# Reading a minibinder interface, mutation by mutation

The surface covered here belongs to an HD/PDEase domain-containing protein from Bacteria candidate phyla, and it spans the N-terminal loop and several neighbouring helices. Against it lies a helical minibinder of 75 residues. All structures are modelled, and every verdict on binding is a computed prediction rather than a measurement.

Target sequence: MKIKPPAIENIIEEAIKMLVHCVEENCRNDKPLILHSLRVGFVAMGLNFPRDVVVAGILHDLVEDTNCDFETIKRYFGHEVESLVKTLTQEHIEDYKKRWQVLLEKIKKKGKHAMIIKIIDANDNLTYIPLIKSKKSIKETLWKHHFLSEELRPFLSRNQTFRDYQNHLQSTEAKLENF

Starting binder: MEEYESVLKKLDFRSKSSIKKALKAAYKAYKESDGETSRRAKIDVEIILFIASLIFGEEEAEKLLEEVEKEVDND

Predicted starting complex, target first:
């Protein structure tokens, strides 16, 4: 295999630097958040998404999981990146299902790029489901993935990334049922 | 696979030796796996290599990858 560092735009490089800095200073998530966030951005980049969408993918959990705020994102990356990150960030709603309904309504309204970024994010998160120890948490997470899959099907049914996500979800459930 | 995830969780981006350890784990997972696991590991190799190039320069990142390739491919 011959792998080379990819050539990427300065704004994407700056997003990566901010992600690493903020997570190393303060992080409220147990998964490898830096690599998760970078995989979302790199997959989007490989799909030739606009630079602002790629940056938003890299930064999508930054406000939720670190001390970074939306104003900082706006200052460094502009209004569109801030708007995308806000769209991808959950509202403070106590009811789990309502929180996801509200989030997905924002994402649908924002458009296809936001929807596909959420699918890329969800697909990466499927990898971590076997590591969840609580049966309650597993059920909630699987509900979330099925909710996402069914709500976005009318928009993304012919999209290969979405179909790959659906196949990955099915495979993940099959593994869990063999426990 | 559990060892691979453990190495990635402990990645210290300020340490060249930590970056090399993570790069080696990702490259090995890429070579030894198939399907989704191999695809994800390949992306991890690209990411870790890119981070190394940001911190230490493109030439040094290429040297790290060559070292990792030799160590894994010669096992």
């Amino acid at each position: 295999m011959k792998i080379k560092p990819p050539a990427i735009e300065n704004i994407i490089e700056e997003a990566i630097k901010m992600l690493v800095h903020c997570v190393e200073e303060n992080c409220r998530n147990d998964k490898p958040l830096i690599l998760h966030s970078l995989r979302v951005g790199f997959v989007a980049m490989g799909l030739n998404f606009p630079r602002d969408v790629v940056v938003a993918g890299i930064l999508h959990d930054l406000v939720e999981d670190t001390n970074c705020d939306f104003e900082t994102i706006k200052r460094y990356f502009g209004h569109e990146v801030e708007s995308l990150v806000k769209t991808l960030t959950q509202e403070h709603i106590e009811d789990y299902k309502k929180r996801w309904q509200v989030l997905l309504e924002k994402i649908k309204k924002k458009g296809k790029h936001a929807m596909i970024i959420k699918i890329i994010d969800a697909n990466d998160n499927l990898t971590y489901i076997p590591l969840i120890k609580s049966k309650k948490s597993i059920k909630e997470t699987l509900w979330k993935h099925h909710f996402l899959s069914e709500e976005l099907r009318p928009f993304l049914s012919r999209n290969q990334t979405f179909r790959d996500y659906q196949n990955h979800l099915q495979s993940t459930e099959a593994k869990l049922e063999n426990f | 696979m559990e060892e691979y995830e453990s190495v990635l969780k402990k990645l210290d981006f300020r340490s060249k030796s930590s970056i090399k350890k993570a790069l080696k784990a990702a490259y090995k997972a890429y070579k030894e796996s198939d399907g989704e696991t191999s695809r994800r590991a390949k992306i991890d190799v690209e990411i870790i290599l890119f981070i190394a190039s940001l911190i230490f320069g493109e030439e040094e990142a290429e040297k790290l990858l060559e070292e990792v390739e030799k160590e894994v491919d010669n096992d």

Each step mutates the incumbent, the best binder so far, and is compared with it.

## Step 1: p.Leu65Lys

Problem: Is the p.Leu65Lys variant predicted to bind less well than the incumbent?

Solution: Yes, less well. Leu65, in binder helix 4, only grazes target Ile3, yet with lysine the model cannot place the binder reliably. So faint a contact explains little; the charge may disturb the binder's own packing.

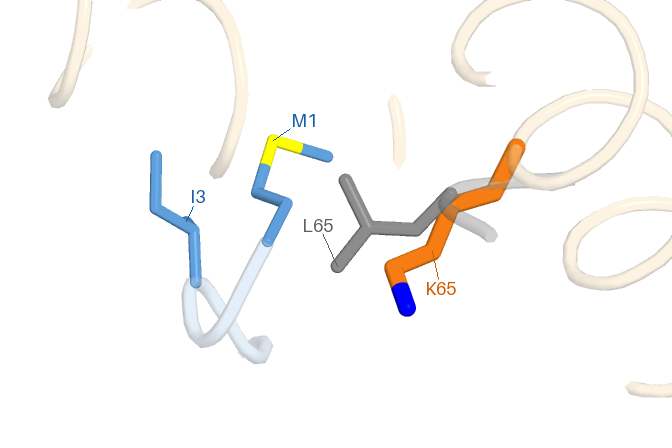
p.Leu65Lys near target Met1 and Ile3, with the old side chain gray, the new one orange and target residues blue. Dashes in these pictures mark polar contacts in a single prediction; the discussion ignores those that don't recur across predictions.

## Step 2: p.Leu54Asn

Problem: Is p.Leu54Asn a good or bad idea for predicted binding?

Solution: Neither; predicted binding holds steady. Leu54, in binder helix 3, rests against target Glu13, which the polar asparagine hardly reaches. That packing seems to contribute little, and the incumbent stays.

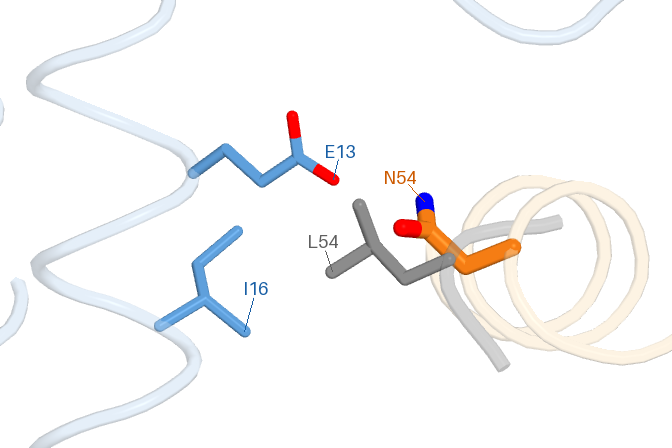
p.Leu54Asn beside target Glu13 and Ile16.

## Step 3: p.Leu54Tyr

Problem: Would you expect p.Leu54Tyr to be a gain or a loss?

Solution: Seemingly a wash in the model. Tyrosine keeps leucine's packing against target Glu13 and adds a hydrogen bond to target Lys17. Exposed hydrogen bonds compete with water, which may explain the lack of benefit. Leu54 remains.

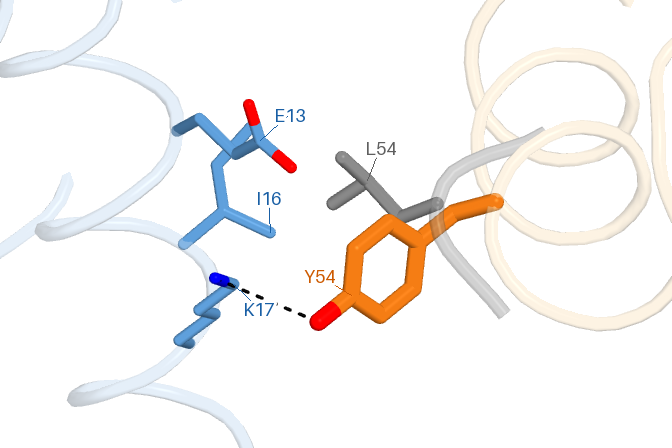
p.Leu54Tyr with target Glu13, Ile16 and Lys17.

## Step 4: p.Phe50Tyr

Problem: Summarise the predicted consequence of p.Phe50Tyr.

Solution: Greatly enhanced binding is predicted, making this the new incumbent. Phe50, in binder helix 3, lies against target Ile8, Glu13, Ile16 and Phe42. Tyrosine trades Glu13 for target Pro6 and Ile12 and hydrogen-bonds to the backbone of target Glu9. Its hydroxyl probably anchors the ring while preserving hydrophobic packing. Binder Asp12 also escapes an unfavourable approach to target Glu24.

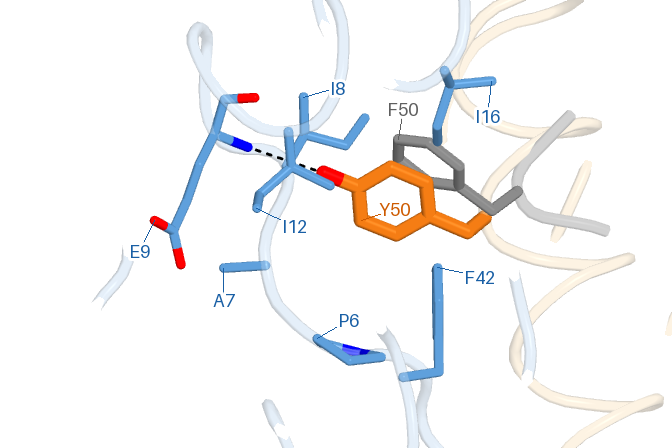
p.Phe50Tyr among target Pro6, Ile8, Glu9, Ile12, Ile16 and Phe42.

## Step 5: p.Leu8Phe

Problem: Up, down or flat: where does p.Leu8Phe send predicted binding?

Solution: Down, so it is discarded. In binder helix 1, both leucine and phenylalanine touch target Leu35, and the variant even brings binder Asp44 against it. The contacts leave the decline unexplained.

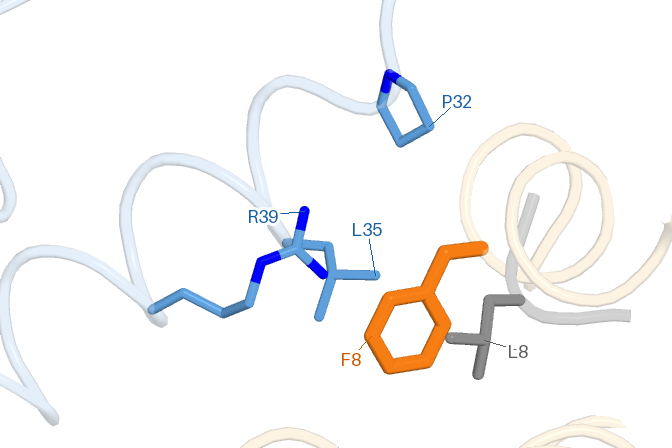
p.Leu8Phe near target Pro32, Leu35 and Arg39.

## Step 6: p.Leu49Phe

Problem: Does the modelled p.Leu49Phe variant bind less well than the incumbent?

Solution: No, about as well, and the incumbent stands. Leu49, in binder helix 3, covers target Pro5; phenylalanine reaches target Met1 too. Binder Arg40 and Glu46 gain contacts, but binder Tyr50 loses its backbone hydrogen bond and some packing, so the changes may cancel.

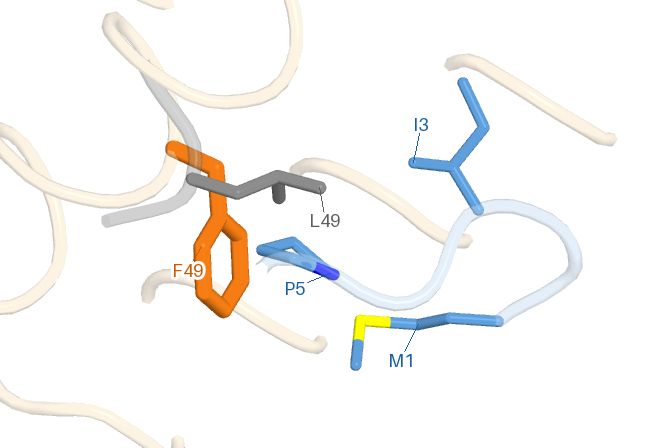
p.Leu49Phe beside target Met1, Ile3 and Pro5.

## Step 7: p.Tyr50Ile

Problem: Good idea or bad idea for computed binding: p.Tyr50Ile?

Solution: Bad idea; computed binding drops sharply. Isoleucine touches only target Pro5 and Phe42, giving up tyrosine's packing on target Pro6, Ile8, Ile12 and Ile16 and its bond to the Glu9 backbone. A short hydrophobic side chain apparently cannot fill this pocket.

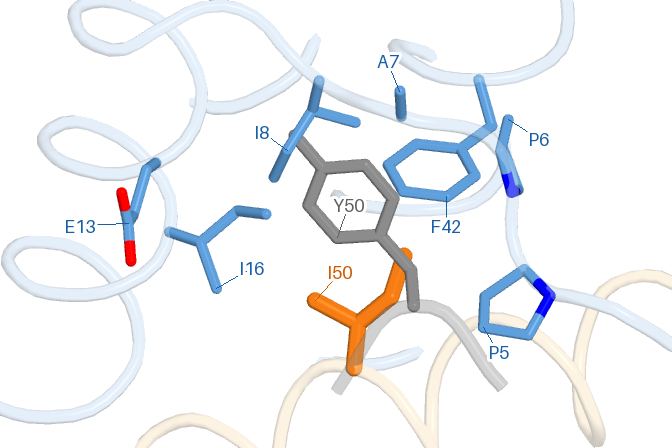
p.Tyr50Ile among target Pro5, Ile8, Ile16 and Phe42.

## Step 8: p.Arg40Ser

Problem: In your view, is p.Arg40Ser a gain or a loss?

Solution: Seemingly a large loss of predicted binding. Arg40, in binder helix 3, packs against target Arg39 and Thr127, forms a salt bridge with target Asp124 and hydrogen-bonds to target Tyr128. With serine, no dependable complex emerges. Arginine's reach and polar bonds seem to outweigh repulsion from target Arg39.

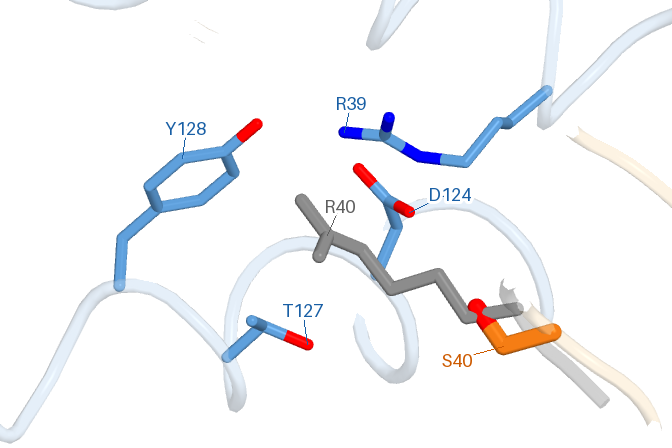
p.Arg40Ser facing target Arg39, Asp124, Thr127 and Tyr128.

## Step 9: p.Thr37Ile

Problem: Summarise what p.Thr37Ile does to modelled binding.

Solution: Modelled binding is enhanced, and the mutation joins the incumbent. Neither side chain at this helix 3 position touches the target consistently, so the effect is presumably indirect, perhaps through a steadier helix. Binder Arg40 swaps its salt bridge to target Asp124 for a hydrogen bond to target Thr127, and binder Tyr50 reaches target Pro5.

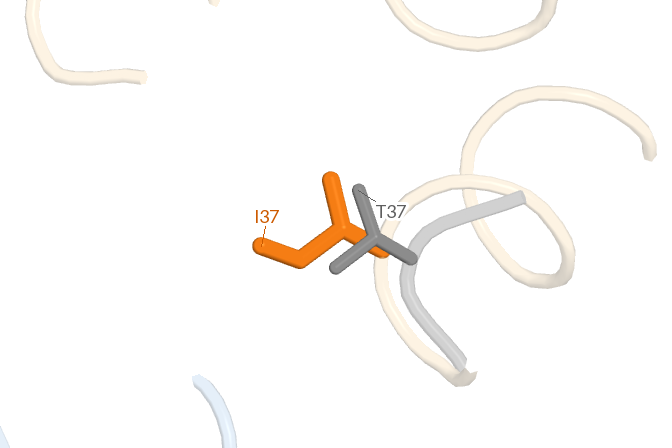
p.Thr37Ile, with no target residue close enough to draw.

## Step 10: p.Leu11Ile

Problem: Answer with up, down or flat: how does p.Leu11Ile affect predicted binding?

Solution: Far down. Either residue in this binder loop merely brushes target Leu35, while further away binder Glu46 and Tyr50 lose target Pro5. The local contact does not account for this; isoleucine's branching near the backbone might reshape the loop.

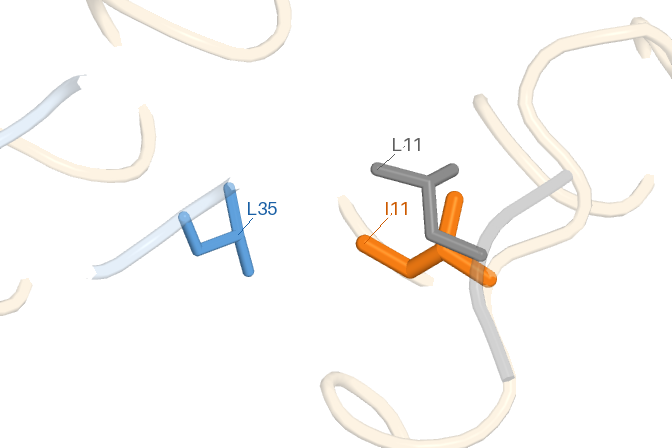
p.Leu11Ile next to target Leu35.

## Step 11: p.Lys9Asn and p.Tyr50Glu

Problem: Is the variant with p.Lys9Asn and p.Tyr50Glu predicted to bind less well than the incumbent?

Solution: Yes, far less well. Lys9, in binder helix 1, skims target Asp30 and Pro32, while binder Tyr50 fills its pocket. The variant has no trustworthy placement. Putting a carboxylate among hydrophobic residues is a plausible cause, but the two mutations cannot be separated.

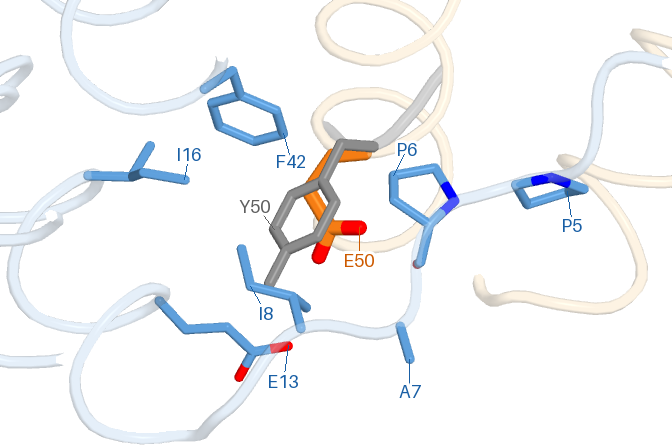
p.Tyr50Glu among target Pro6, Ile8, Glu13, Ile16 and Phe42.

## Step 12: p.Tyr50Arg

Problem: Is p.Tyr50Arg a good or bad idea for expected affinity?

Solution: Bad idea; expected affinity falls steeply. Arginine retains target Ile8 and Phe42, hydrogen-bonds to the target's Pro6 backbone and forms a salt bridge with target Glu13. It loses target Ile12, Ile16 and the Glu9 backbone bond, and the new polar contacts apparently cannot replace a well-seated ring.

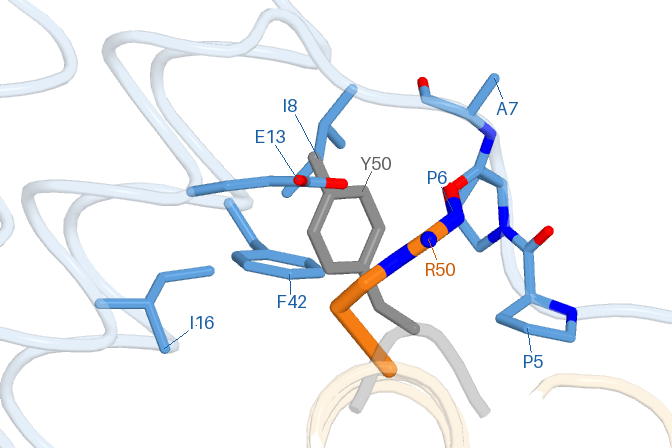
p.Tyr50Arg with target Pro6, Ile8, Glu13 and Phe42.

## Step 13: p.Glu36Asp and p.Val45Ala

Problem: Would you call p.Glu36Asp with p.Val45Ala a gain or a loss?

Solution: Seemingly neither; predicted binding is about the same. Both mutations shorten side chains in binder helix 3. Aspartate keeps glutamate's contact with target His168 and adds a hydrogen bond there, while alanine, like valine, touches target Ile3. Both sites may be tolerant, or the effects may offset each other. Neither mutation is kept.

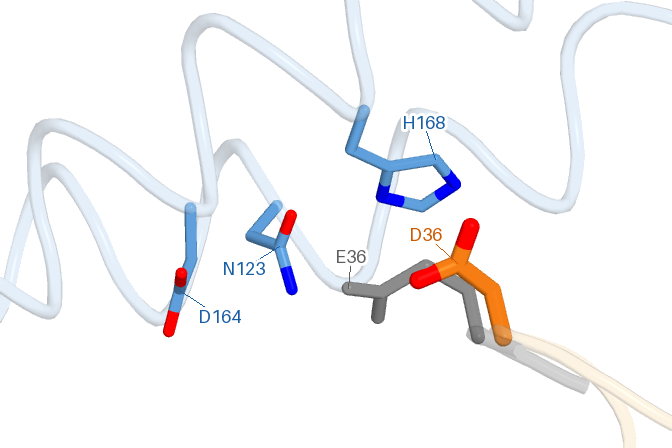
p.Glu36Asp near target Asn123, Asp164 and His168.

## Step 14: p.Tyr50Trp

Problem: Summarise the computed effect of p.Tyr50Trp.

Solution: Strongly reduced binding is computed. Tryptophan preserves most of tyrosine's packing and reaches target Met45, but loses target Pro6 and the bond to the Glu9 backbone. Alongside the other replacements, this suggests that the pocket favours tyrosine's particular shape and hydroxyl position over sheer bulk.

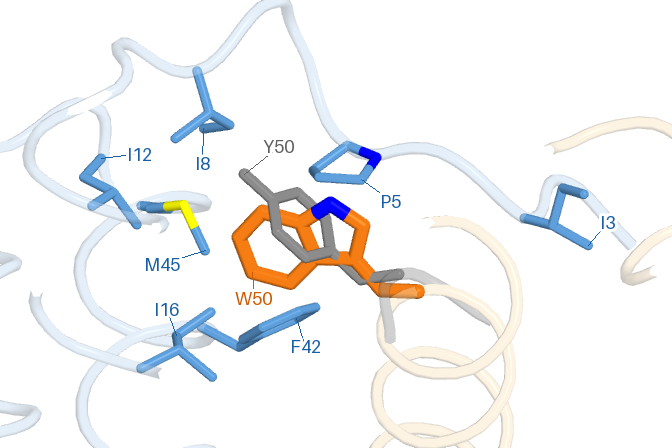
p.Tyr50Trp among target Ile8, Ile12, Ile16, Phe42 and Met45.

## Step 15: p.Tyr30Arg

Problem: Does predicted binding go up, go down or stay flat with p.Tyr30Arg?

Solution: Down. Tyr30, in binder helix 2, lies against target Ile3, whereas arginine finds no lasting partner. Binder Val45 also loses Ile3, and binder Glu46 and Leu49 lose target Pro5. The ring probably helps hold the target's N-terminal loop against the binder.

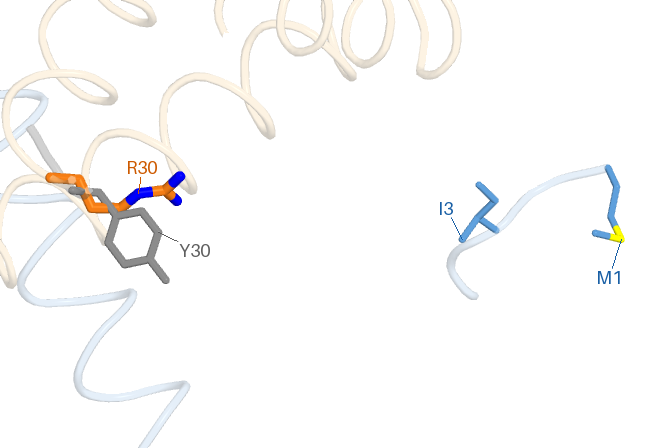
p.Tyr30Arg beside target Met1 and Ile3.

## Step 16: p.Lys9Val and p.Asp44Trp

Problem: Does the modelled variant with p.Lys9Val and p.Asp44Trp bind less well than the incumbent?

Solution: Yes, far less well. Binder Lys9 only skirts target Asp30 and Pro32, but Asp44, in binder helix 3, forms a salt bridge with target Arg39. The variant's position is too uncertain to read contacts from. Replacing that charge with a bulky ring could be responsible, though neither mutation is tested alone.

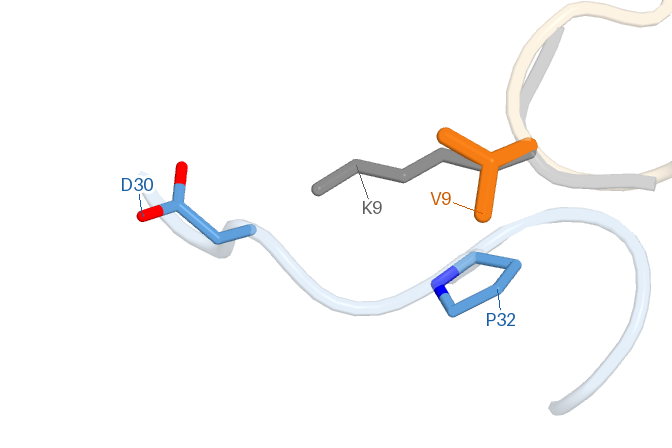
p.Lys9Val near target Asp30 and Pro32, with the variant laid onto the earlier design's pose.

## Step 17: p.Leu8Asp and p.Ser53Met

Problem: Are p.Leu8Asp and p.Ser53Met together a good or bad idea for predicted binding?

Solution: Good idea; predicted affinity rises, and both enter the incumbent. Where binder Leu8 touches target Leu35, aspartate instead forms a salt bridge with target Arg39 and both packs against and hydrogen-bonds to target Tyr128. Binder Leu11 and Ile47 now cover Leu35. In binder helix 3, Ser53 scarcely meets target Ile8, while the longer methionine lies against Ile8 and Pro5. Charge pairing and added hydrophobic contact are both plausible contributors, and neither can take sole credit.

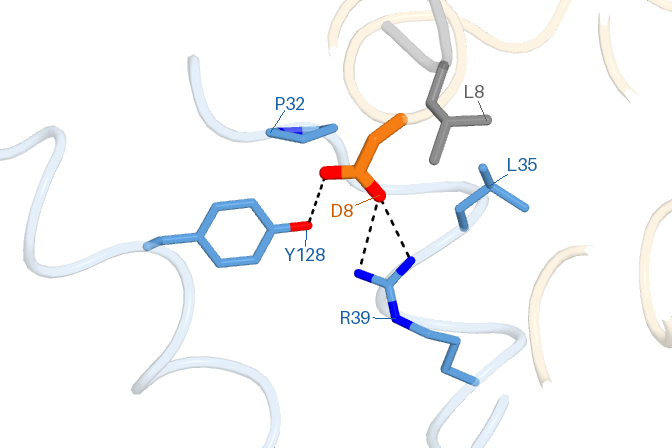
p.Leu8Asp with target Pro32, Leu35, Arg39 and Tyr128.

## Step 18: p.Ile43Leu

Problem: Would you judge p.Ile43Leu a gain or a loss?

Solution: Seemingly a large loss in modelled binding. Ile43, in binder helix 3, rests on target Arg39; leucine does so too and adds target Phe42. However, binder Tyr50 loses target Pro6 and its hydrogen bonds to the target backbone at Ala7 and Glu9. The altered shape may shift the helix enough to unseat the tyrosine.

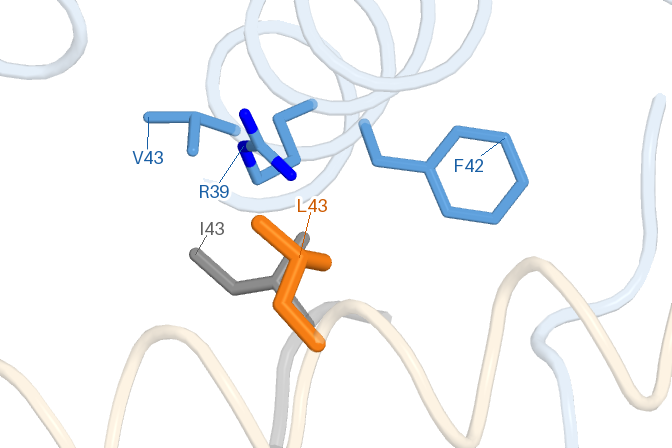
p.Ile43Leu against target Arg39, Phe42 and Val43.

## The resulting design

The best design is the incumbent from step 17, carrying p.Leu8Asp, p.Thr37Ile, p.Phe50Tyr and p.Ser53Met. It is predicted to bind far better than the starting binder, with a confidently modelled interface.

Final binder: MEEYESVDKKLDFRSKSSIKKALKAAYKAYKESDGEISRRAKIDVEIILYIAMLIFGEEEAEKLLEEVEKEVDND

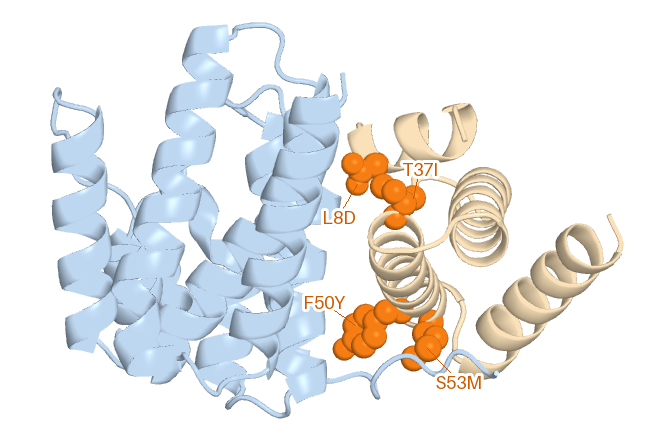
The whole final complex, with the target pale blue, the binder pale orange and side chains that differ from the start as orange spheres.

## What this target wants from a binder

Above all, the predictions favour tyrosine at binder position 50, with its ring among target Pro6, Ile8, Ile12, Ile16 and Phe42 and its hydroxyl bonded to the loop backbone. Phenylalanine, isoleucine, arginine and tryptophan all fare far worse in the model.

Around target Arg39, Thr127 and Tyr128, the predictions favour a long, polar arginine at binder position 40. Binder Asp8 and Asp44 complement Arg39's charge, although their individual contributions are untested.

Hydrophobic side chains complete the modelled interface. Binder Tyr30, Leu49 and Met53 cover the target's N-terminal loop, and binder Ile47 spans target Leu35, Leu38, Arg39 and Phe42. Isoleucine is preferred to threonine at binder position 37, despite lacking steady contact.

Binder position 54 appears forgiving, and position 49 accepts phenylalanine. The predictions argue against phenylalanine at binder position 8, positive charge at 30 or 65, and serine at 40. They also discourage treating leucine and isoleucine as interchangeable at binder positions 11 and 43, or accepting an extra contact at the expense of binder Tyr50's fit.